# Mutating a nanobody against a KTSC domain-containing protein

The target was a KTSC domain-containing protein from Alphaproteobacteria: MVRLNSSAIWRAEYDAEERLLHLWFAGDDKPYGYRDVPEEVFDDLCAAESQGRYFAAHIRDRYEVIPPP

The starting binder was this nanobody, numbered sequentially along its chain: QVQLVESGGGLVQAGGSLRLSCAASGSSLILLRMGWYRQAPGKQRELVAVIWTNGSTKYADSVEGRSTISSDNAKNTVYLQLSSLKPEDTAVYYCNARYRSRSNPAERYDYWGQGTQVTVSS

In silico complex, binder last:
């Protein structure tokens, strides 16, 4: 699991074999899933100066979403 | 070419602490993350800890709670503080740095240090 340095998204997990990204948004203890995410998108999210802005620009509405359980 | 220089390894008794350092030479590539892996004799190299340039971190379960990774981005340097050391932490510790290309952002490059030995006696 990755602990993000962000006020908007506090945790990420990435499964490279399944290309599955899970993101925990601030205030939530259950993640949103994103299917078919390339590993380079995960690395760039983790390295971004603002994970919230990176998510909005590069992840939101670009991948199939698995809602929190 | 990126060169990684590790320091801080050595012999320590169980329960002790060590601080590893790794400095990367300058590069025209874009640094994404730096971190530490380790390899014990007869075992596969495994992740210990990684820090992305914005401070995001990941730790192996085996060292979580006993380790802290940090960086000085101005010096392209990563530090790993290990505490409560156990004999099973004995390994060669390798610094790793991952970069991406400026011209093709999908291209990733990993560079590795030569390794520094950490030995924990019981």

All structures and binding effects here are model predictions, and experiments might show something different.

Step 1. The L32P, R98V variant was predicted to bind the target less well than the starting design, which remained the working design. Binder L32 in CDR1 had only grazed target D43, D44 and A47, while R98 in CDR3 had formed salt bridges with target E39 and D43. Valine cannot pair with acids, and proline restricts the backbone. Either could have mattered, but the variant could not be placed reliably on the target.

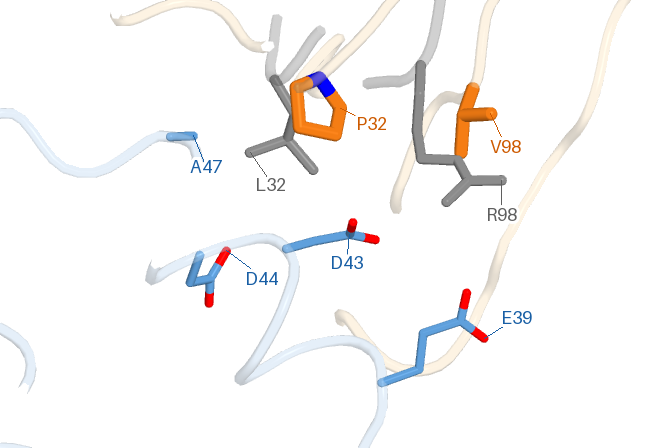
L32P and R98V near target E39, D43, D44 and A47, with old side chains gray, new ones orange and target residues blue. Dashes in these pictures mark polar contacts in a single prediction; some don't hold up in repeat predictions, and the text doesn't count them.

Step 2. The binder was modified through S56Y and R100Y, and its predicted affinity fell sharply. In CDR2, S56 had rested against target L4 and hydrogen-bonded to Q51 and the backbone of N5 and C46. In CDR3, R100 had merely brushed target D44. No dependable pose emerged, though tyrosine was plausibly too large for the serine's niche.

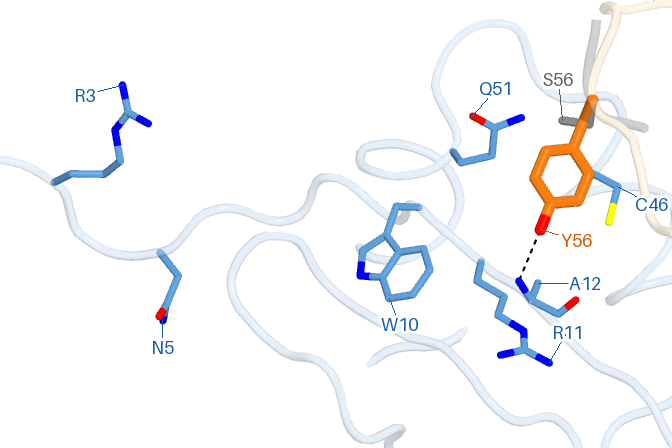
S56Y with target R3, N5, C46 and Q51.

Step 3. Against the working design, W52N with S56H was predicted to leave a much poorer binder. The CDR2 tryptophan had covered target V2, F42, C46 and A47 and hydrogen-bonded to D43. Asparagine offers little of that nonpolar surface, and histidine is bulkier than serine. With the binding geometry uncertain, the loss could not be divided between them.

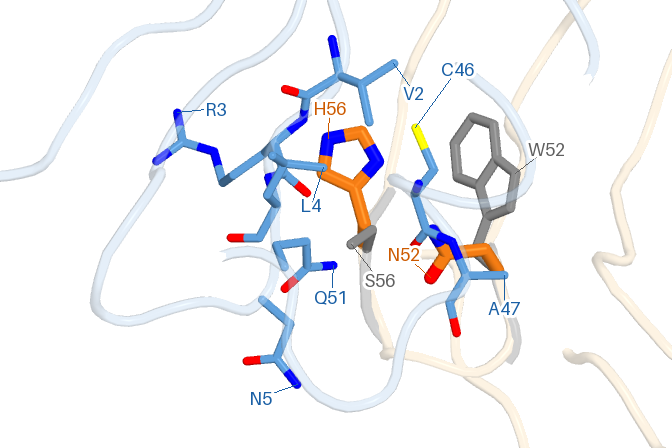
W52N and S56H, laid onto the working design's pose, near target V2, L4, C46 and Q51.

Step 4. As a variant of the working design, T57D was about equally effective in predicted binding, and it was not kept. This CDR2 position retained its backbone-to-backbone hydrogen bond with target R3, and the aspartate added a salt bridge to the same arginine. The new charge pair may only have repaid the cost of stripping water from it.

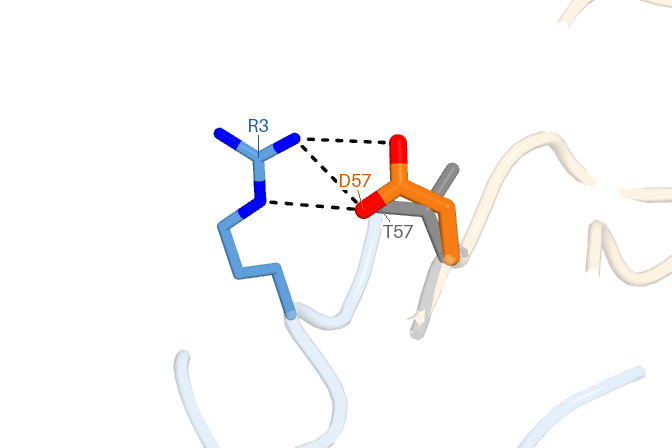
T57D beside target R3.

Step 5. Introducing S56G and R108K lowered predicted binding. Binder R108 in CDR3 had lain against target E40, hydrogen-bonded to its backbone and formed a salt bridge with D44. Lysine keeps the charge but has fewer ways to donate hydrogen bonds, while glycine removes the hydroxyl at 56. The modelled complex was too uncertain to show which mattered.

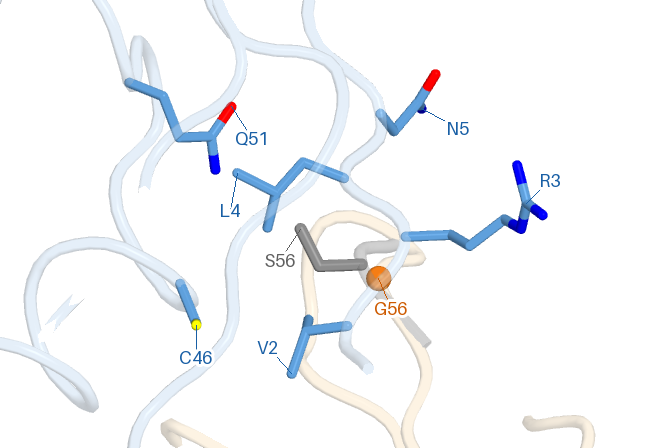
S56G near target L4, N5, C46 and Q51.

Step 6. The N54S variant was predicted to be a far better binder, and it became the working design. Like the asparagine, this CDR2 serine hydrogen-bonded to target N5 through its own backbone, bonded to the backbone of C46 and lay against A47. It gave up contact with target A48 and gained a hydrogen bond to Q51.

The shorter side chain probably let the loop seat more comfortably. Elsewhere, binder L32 settled against target A47, and the gain came despite lost salt bridges from binder R33 to target D43 and from binder R98 to target E39.

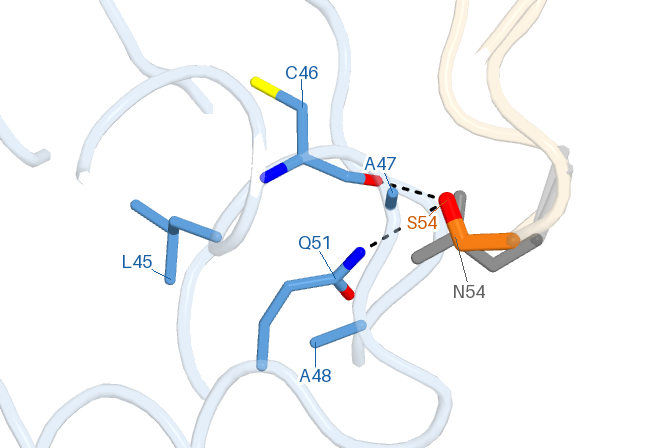
N54S among target C46, A47, A48 and Q51.

Step 7. The binder received S56T, R100F and A106P, and its predicted affinity dropped steeply. Binder R100 by now formed a salt bridge with target D44, which phenylalanine cannot do, while A106 in CDR3 had only skimmed target E40. Threonine keeps a hydroxyl at 56, but its extra methyl might crowd the site. No trustworthy pose was available to separate these effects.

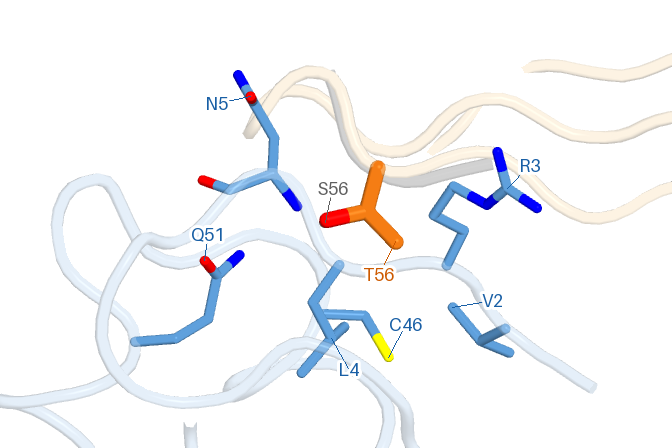
S56T, laid onto the working design's pose, near target L4, N5, C46 and Q51.

Step 8. W52K with G55E was predicted to leave the binder much weaker than the working design, with no clear position on the target. Lysine put a charge where tryptophan had covered target V2, C46 and A47. Binder G55 had scarcely met target N5, but glycine can adopt turn shapes that glutamate disfavors, so CDR2 may also have been strained.

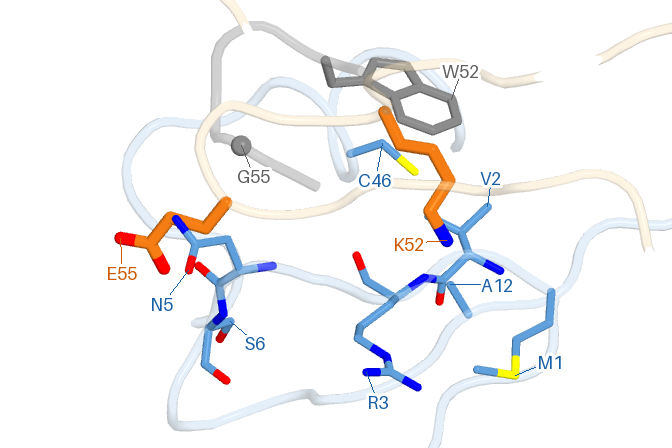
W52K and G55E, laid onto the working design's pose, near target V2, N5 and C46.

Step 9. The variant carrying L32G and R100K was a stronger predicted binder and became the working design. Binder position 32 went from resting on target A47 to hardly reaching it, lysine kept the salt bridge to target D44, and binder R98 lost its bridge to target D43. These contacts do not explain the gain, and neither mutation was tested alone.

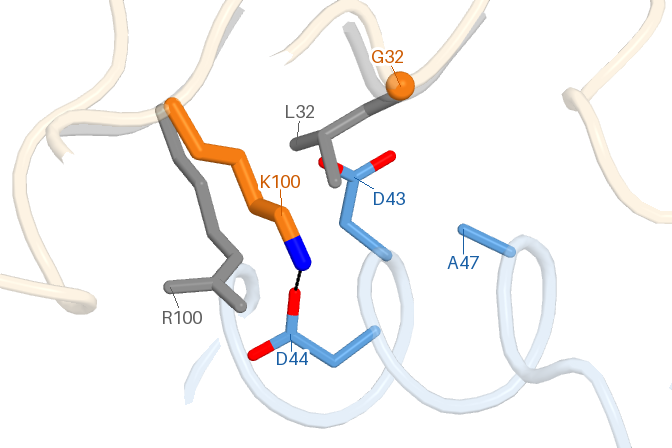
L32G and R100K near target D43, D44 and A47.

Step 10. Introducing S56L and T57P reduced predicted binding. Leucine pressed against target V2, L4, N5 and C46 but made none of the serine's hydrogen bonds. Proline, which has no backbone NH, lost the bond to target R3 and just brushed M1 and V2. Binder S54 also lost its bonds to target N5 and Q51, although R98 regained its bridge to target E39. Added nonpolar contact apparently could not replace the polar network.

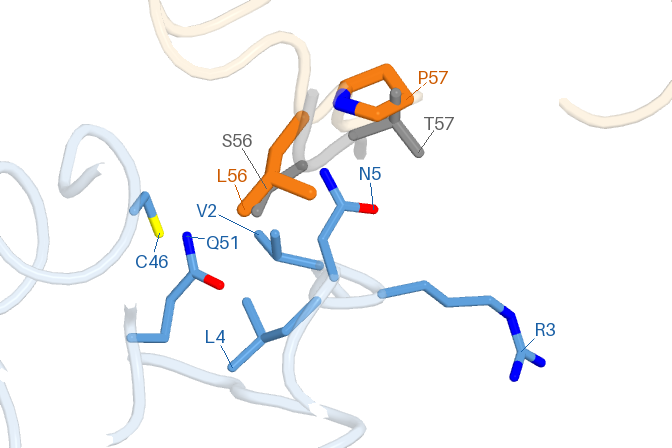
S56L and T57P near target V2, R3, L4, N5, C46 and Q51.

Step 11. The S54G, S56P variant was predicted to bind far worse than the working design. Glycine only grazed target N5 and A47, proline kept just the contact with target L4, and the hydrogen bonds at both positions vanished. Binder R108 also lost a salt bridge it had acquired with target D43. The result suggested that these serines help anchor CDR2.

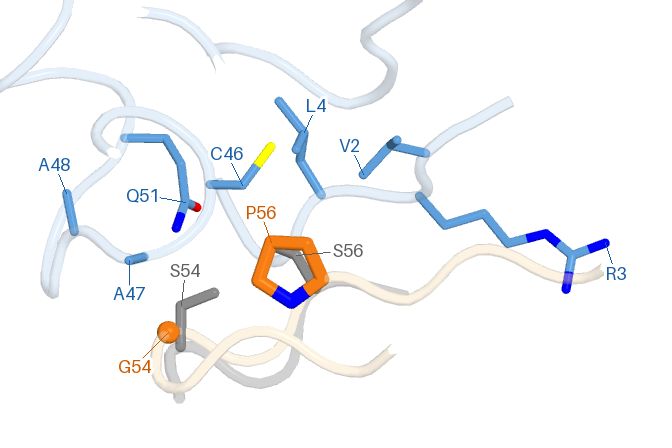
S54G and S56P near target L4, C46, A47 and Q51.

Step 12. The binder was changed through W52K, S54T and S56Y, and its predicted affinity fell heavily. Together, these removed the ring covering target V2, C46 and A47 and enlarged both serines that bonded to target N5, C46 and Q51. Lost packing and crowding were both plausible causes, but the pose was unreliable.

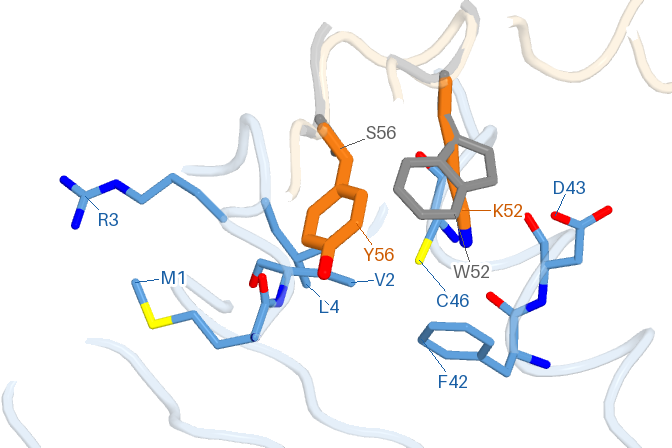
W52K and S56Y, laid onto the working design's pose, near target V2, L4, D43 and C46.

Step 13. Against the working design, G32A with R98N was predicted to give a far poorer binder, and no convincing complex formed. Binder G32 had been at the fringe of target A47, and R98 at the fringe of E39 and D43. Such faint contacts do not account for the loss. Loop shape, or positive charge near the target's acids, may have mattered.

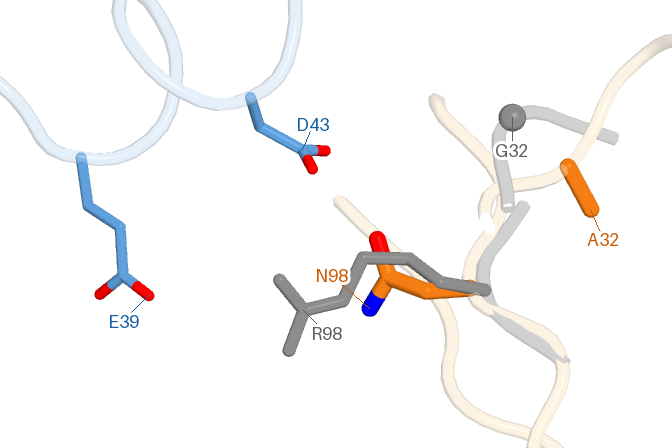
G32A and R98N, laid onto the working design's pose, with target E39 and D43.

Step 14. The variant with G32D and S56H was a much weaker predicted binder. Aspartate added negative charge near target A47, on a helix that also carries D43 and D44, while histidine replaced the serine bonded to target N5, C46 and Q51. Repulsion or crowding could be responsible, though the placement was too doubtful to tell.

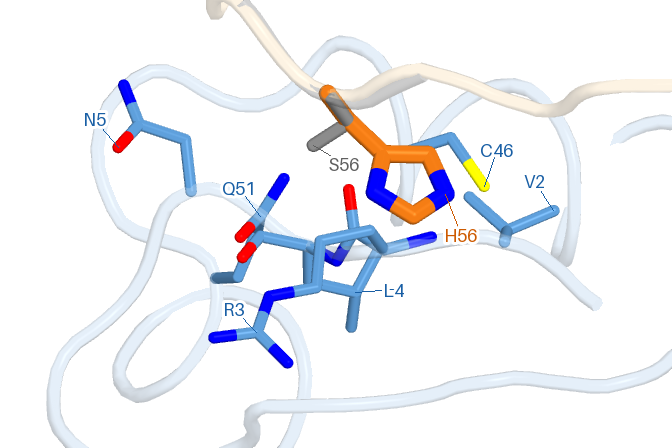
S56H, laid onto the working design's pose, near target L4, N5, C46 and Q51.

Step 15. Introducing T53V alone lowered predicted binding. The mutation swapped a hydroxyl for a methyl in CDR2 with little change in shape. Both residues made only glancing contact with target A47, so the interface offered no explanation.

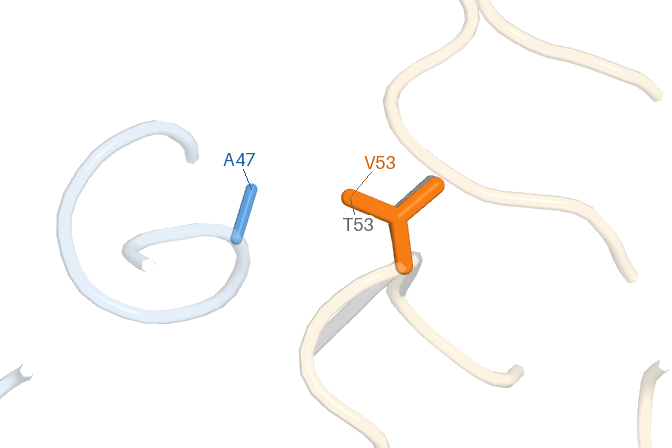
T53V beside target A47.

Step 16. The K58I variant was predicted to be a worse binder than the working design. At this CDR2 position, lysine had lain against target V2, and isoleucine touched both M1 and V2, so wider contact did not help. Lysine's flexibility, or its charge facing an acidic target, may have suited the site better.

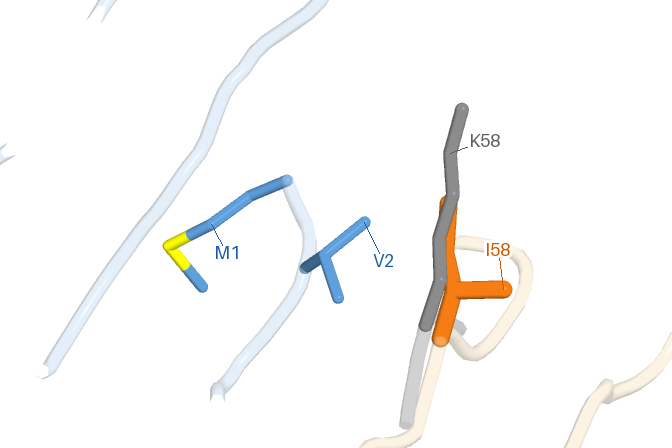
K58I against target M1 and V2.

Step 17. The binder was modified through T53V, T57Y and A106S, and its predicted affinity rose, making this the working design. Tyrosine kept the backbone hydrogen bond to target R3 and also packed against that residue, as aromatic rings often do with arginine. Binder V53 still only grazed target A47, and S106 had no lasting target contact. Since T53V alone had hurt, the tyrosine was a likely source of the gain, but it was never isolated.

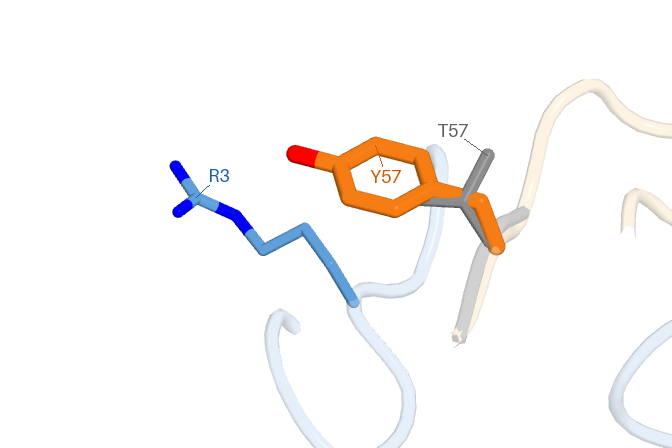
T57Y beside target R3.

Step 18. Y57I, Y59A and R108G together were predicted to leave a far poorer binder. Isoleucine kept the backbone bond to target R3 but lost the packing. Alanine at 59 gave up a faint touch on target M1, and binder K58 lost its own packing on M1. Glycine erased all of R108's contacts with target E40, D43 and D44, plausibly the largest cost, and new packing of binder K100 on D44 did not compensate.

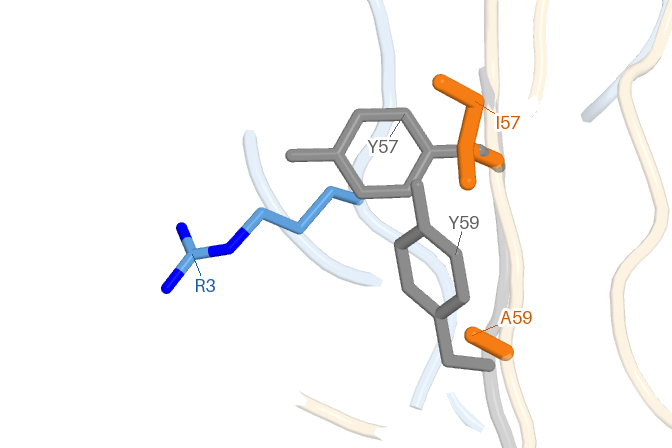
Y57I and Y59A with target R3.

Step 19. As a variant of the working design, R33N, V53M and R108N together gave a much weaker predicted binder, with no settled pose. Binder R33 in CDR1 had regained its salt bridge with target D43, and R108 had paired with D43 and D44. Removing both charges probably weakened the hold on the acidic helix, although the larger methionine near target A47 may have contributed.

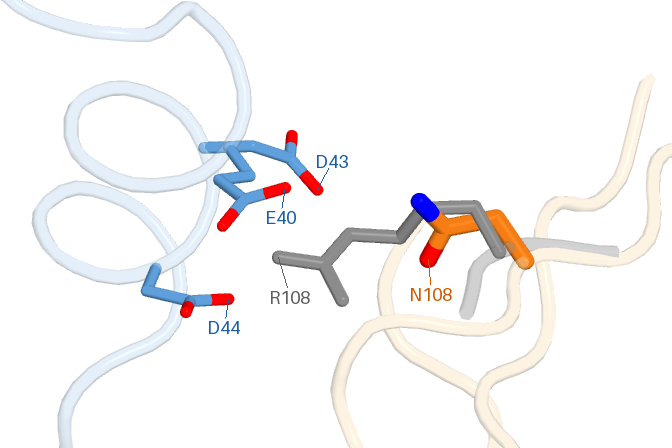
R108N near target E40, D43 and D44.

The best design overall came from step 17 and carried L32G, T53V, N54S, T57Y, R100K and A106S. It had a confidently modelled interface and was predicted to bind far better than the starting nanobody.

Its sequence was: QVQLVESGGGLVQAGGSLRLSCAASGSSLILGRMGWYRQAPGKQRELVAVIWVSGSYKYADSVEGRSTISSDNAKNTVYLQLSSLKPEDTAVYYCNARYKSRSNPSERYDYWGQGTQVTVSS

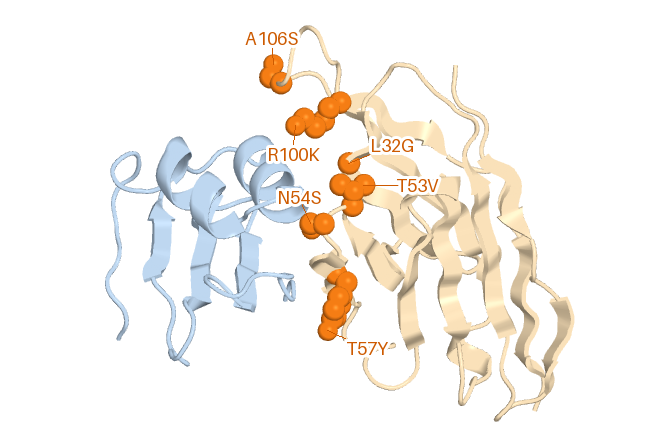
The whole final complex, with the target pale blue, the binder pale orange and the side chains that differ from the start as orange spheres.

For this target, the predictions favor a CDR2 that fits closely against target M1 to N5 and the region from C46 to Q51. They favor a large aromatic at binder 52 to cover target V2, C46 and A47, and small hydrogen-bonding serines at 54 and 56. N54S was the only single mutation to improve predicted binding. Every variant that replaced W52 or S56 fared worse, though each also carried other mutations. Binder 57 appears to need a backbone able to bond to target R3, with tyrosine adding useful packing, and lysine was preferred to isoleucine at 58.

The predictions also favor positive side chains at binder 33, 100 and 108, facing the target's acidic helix around E40, D43 and D44. Keeping R98 looks prudent despite its faint final contacts. They argue against bulk at 54 or 56, proline at 56 or 57, and removal of those positive charges. An extra salt bridge or wider nonpolar contact was not in itself enough to improve predicted binding.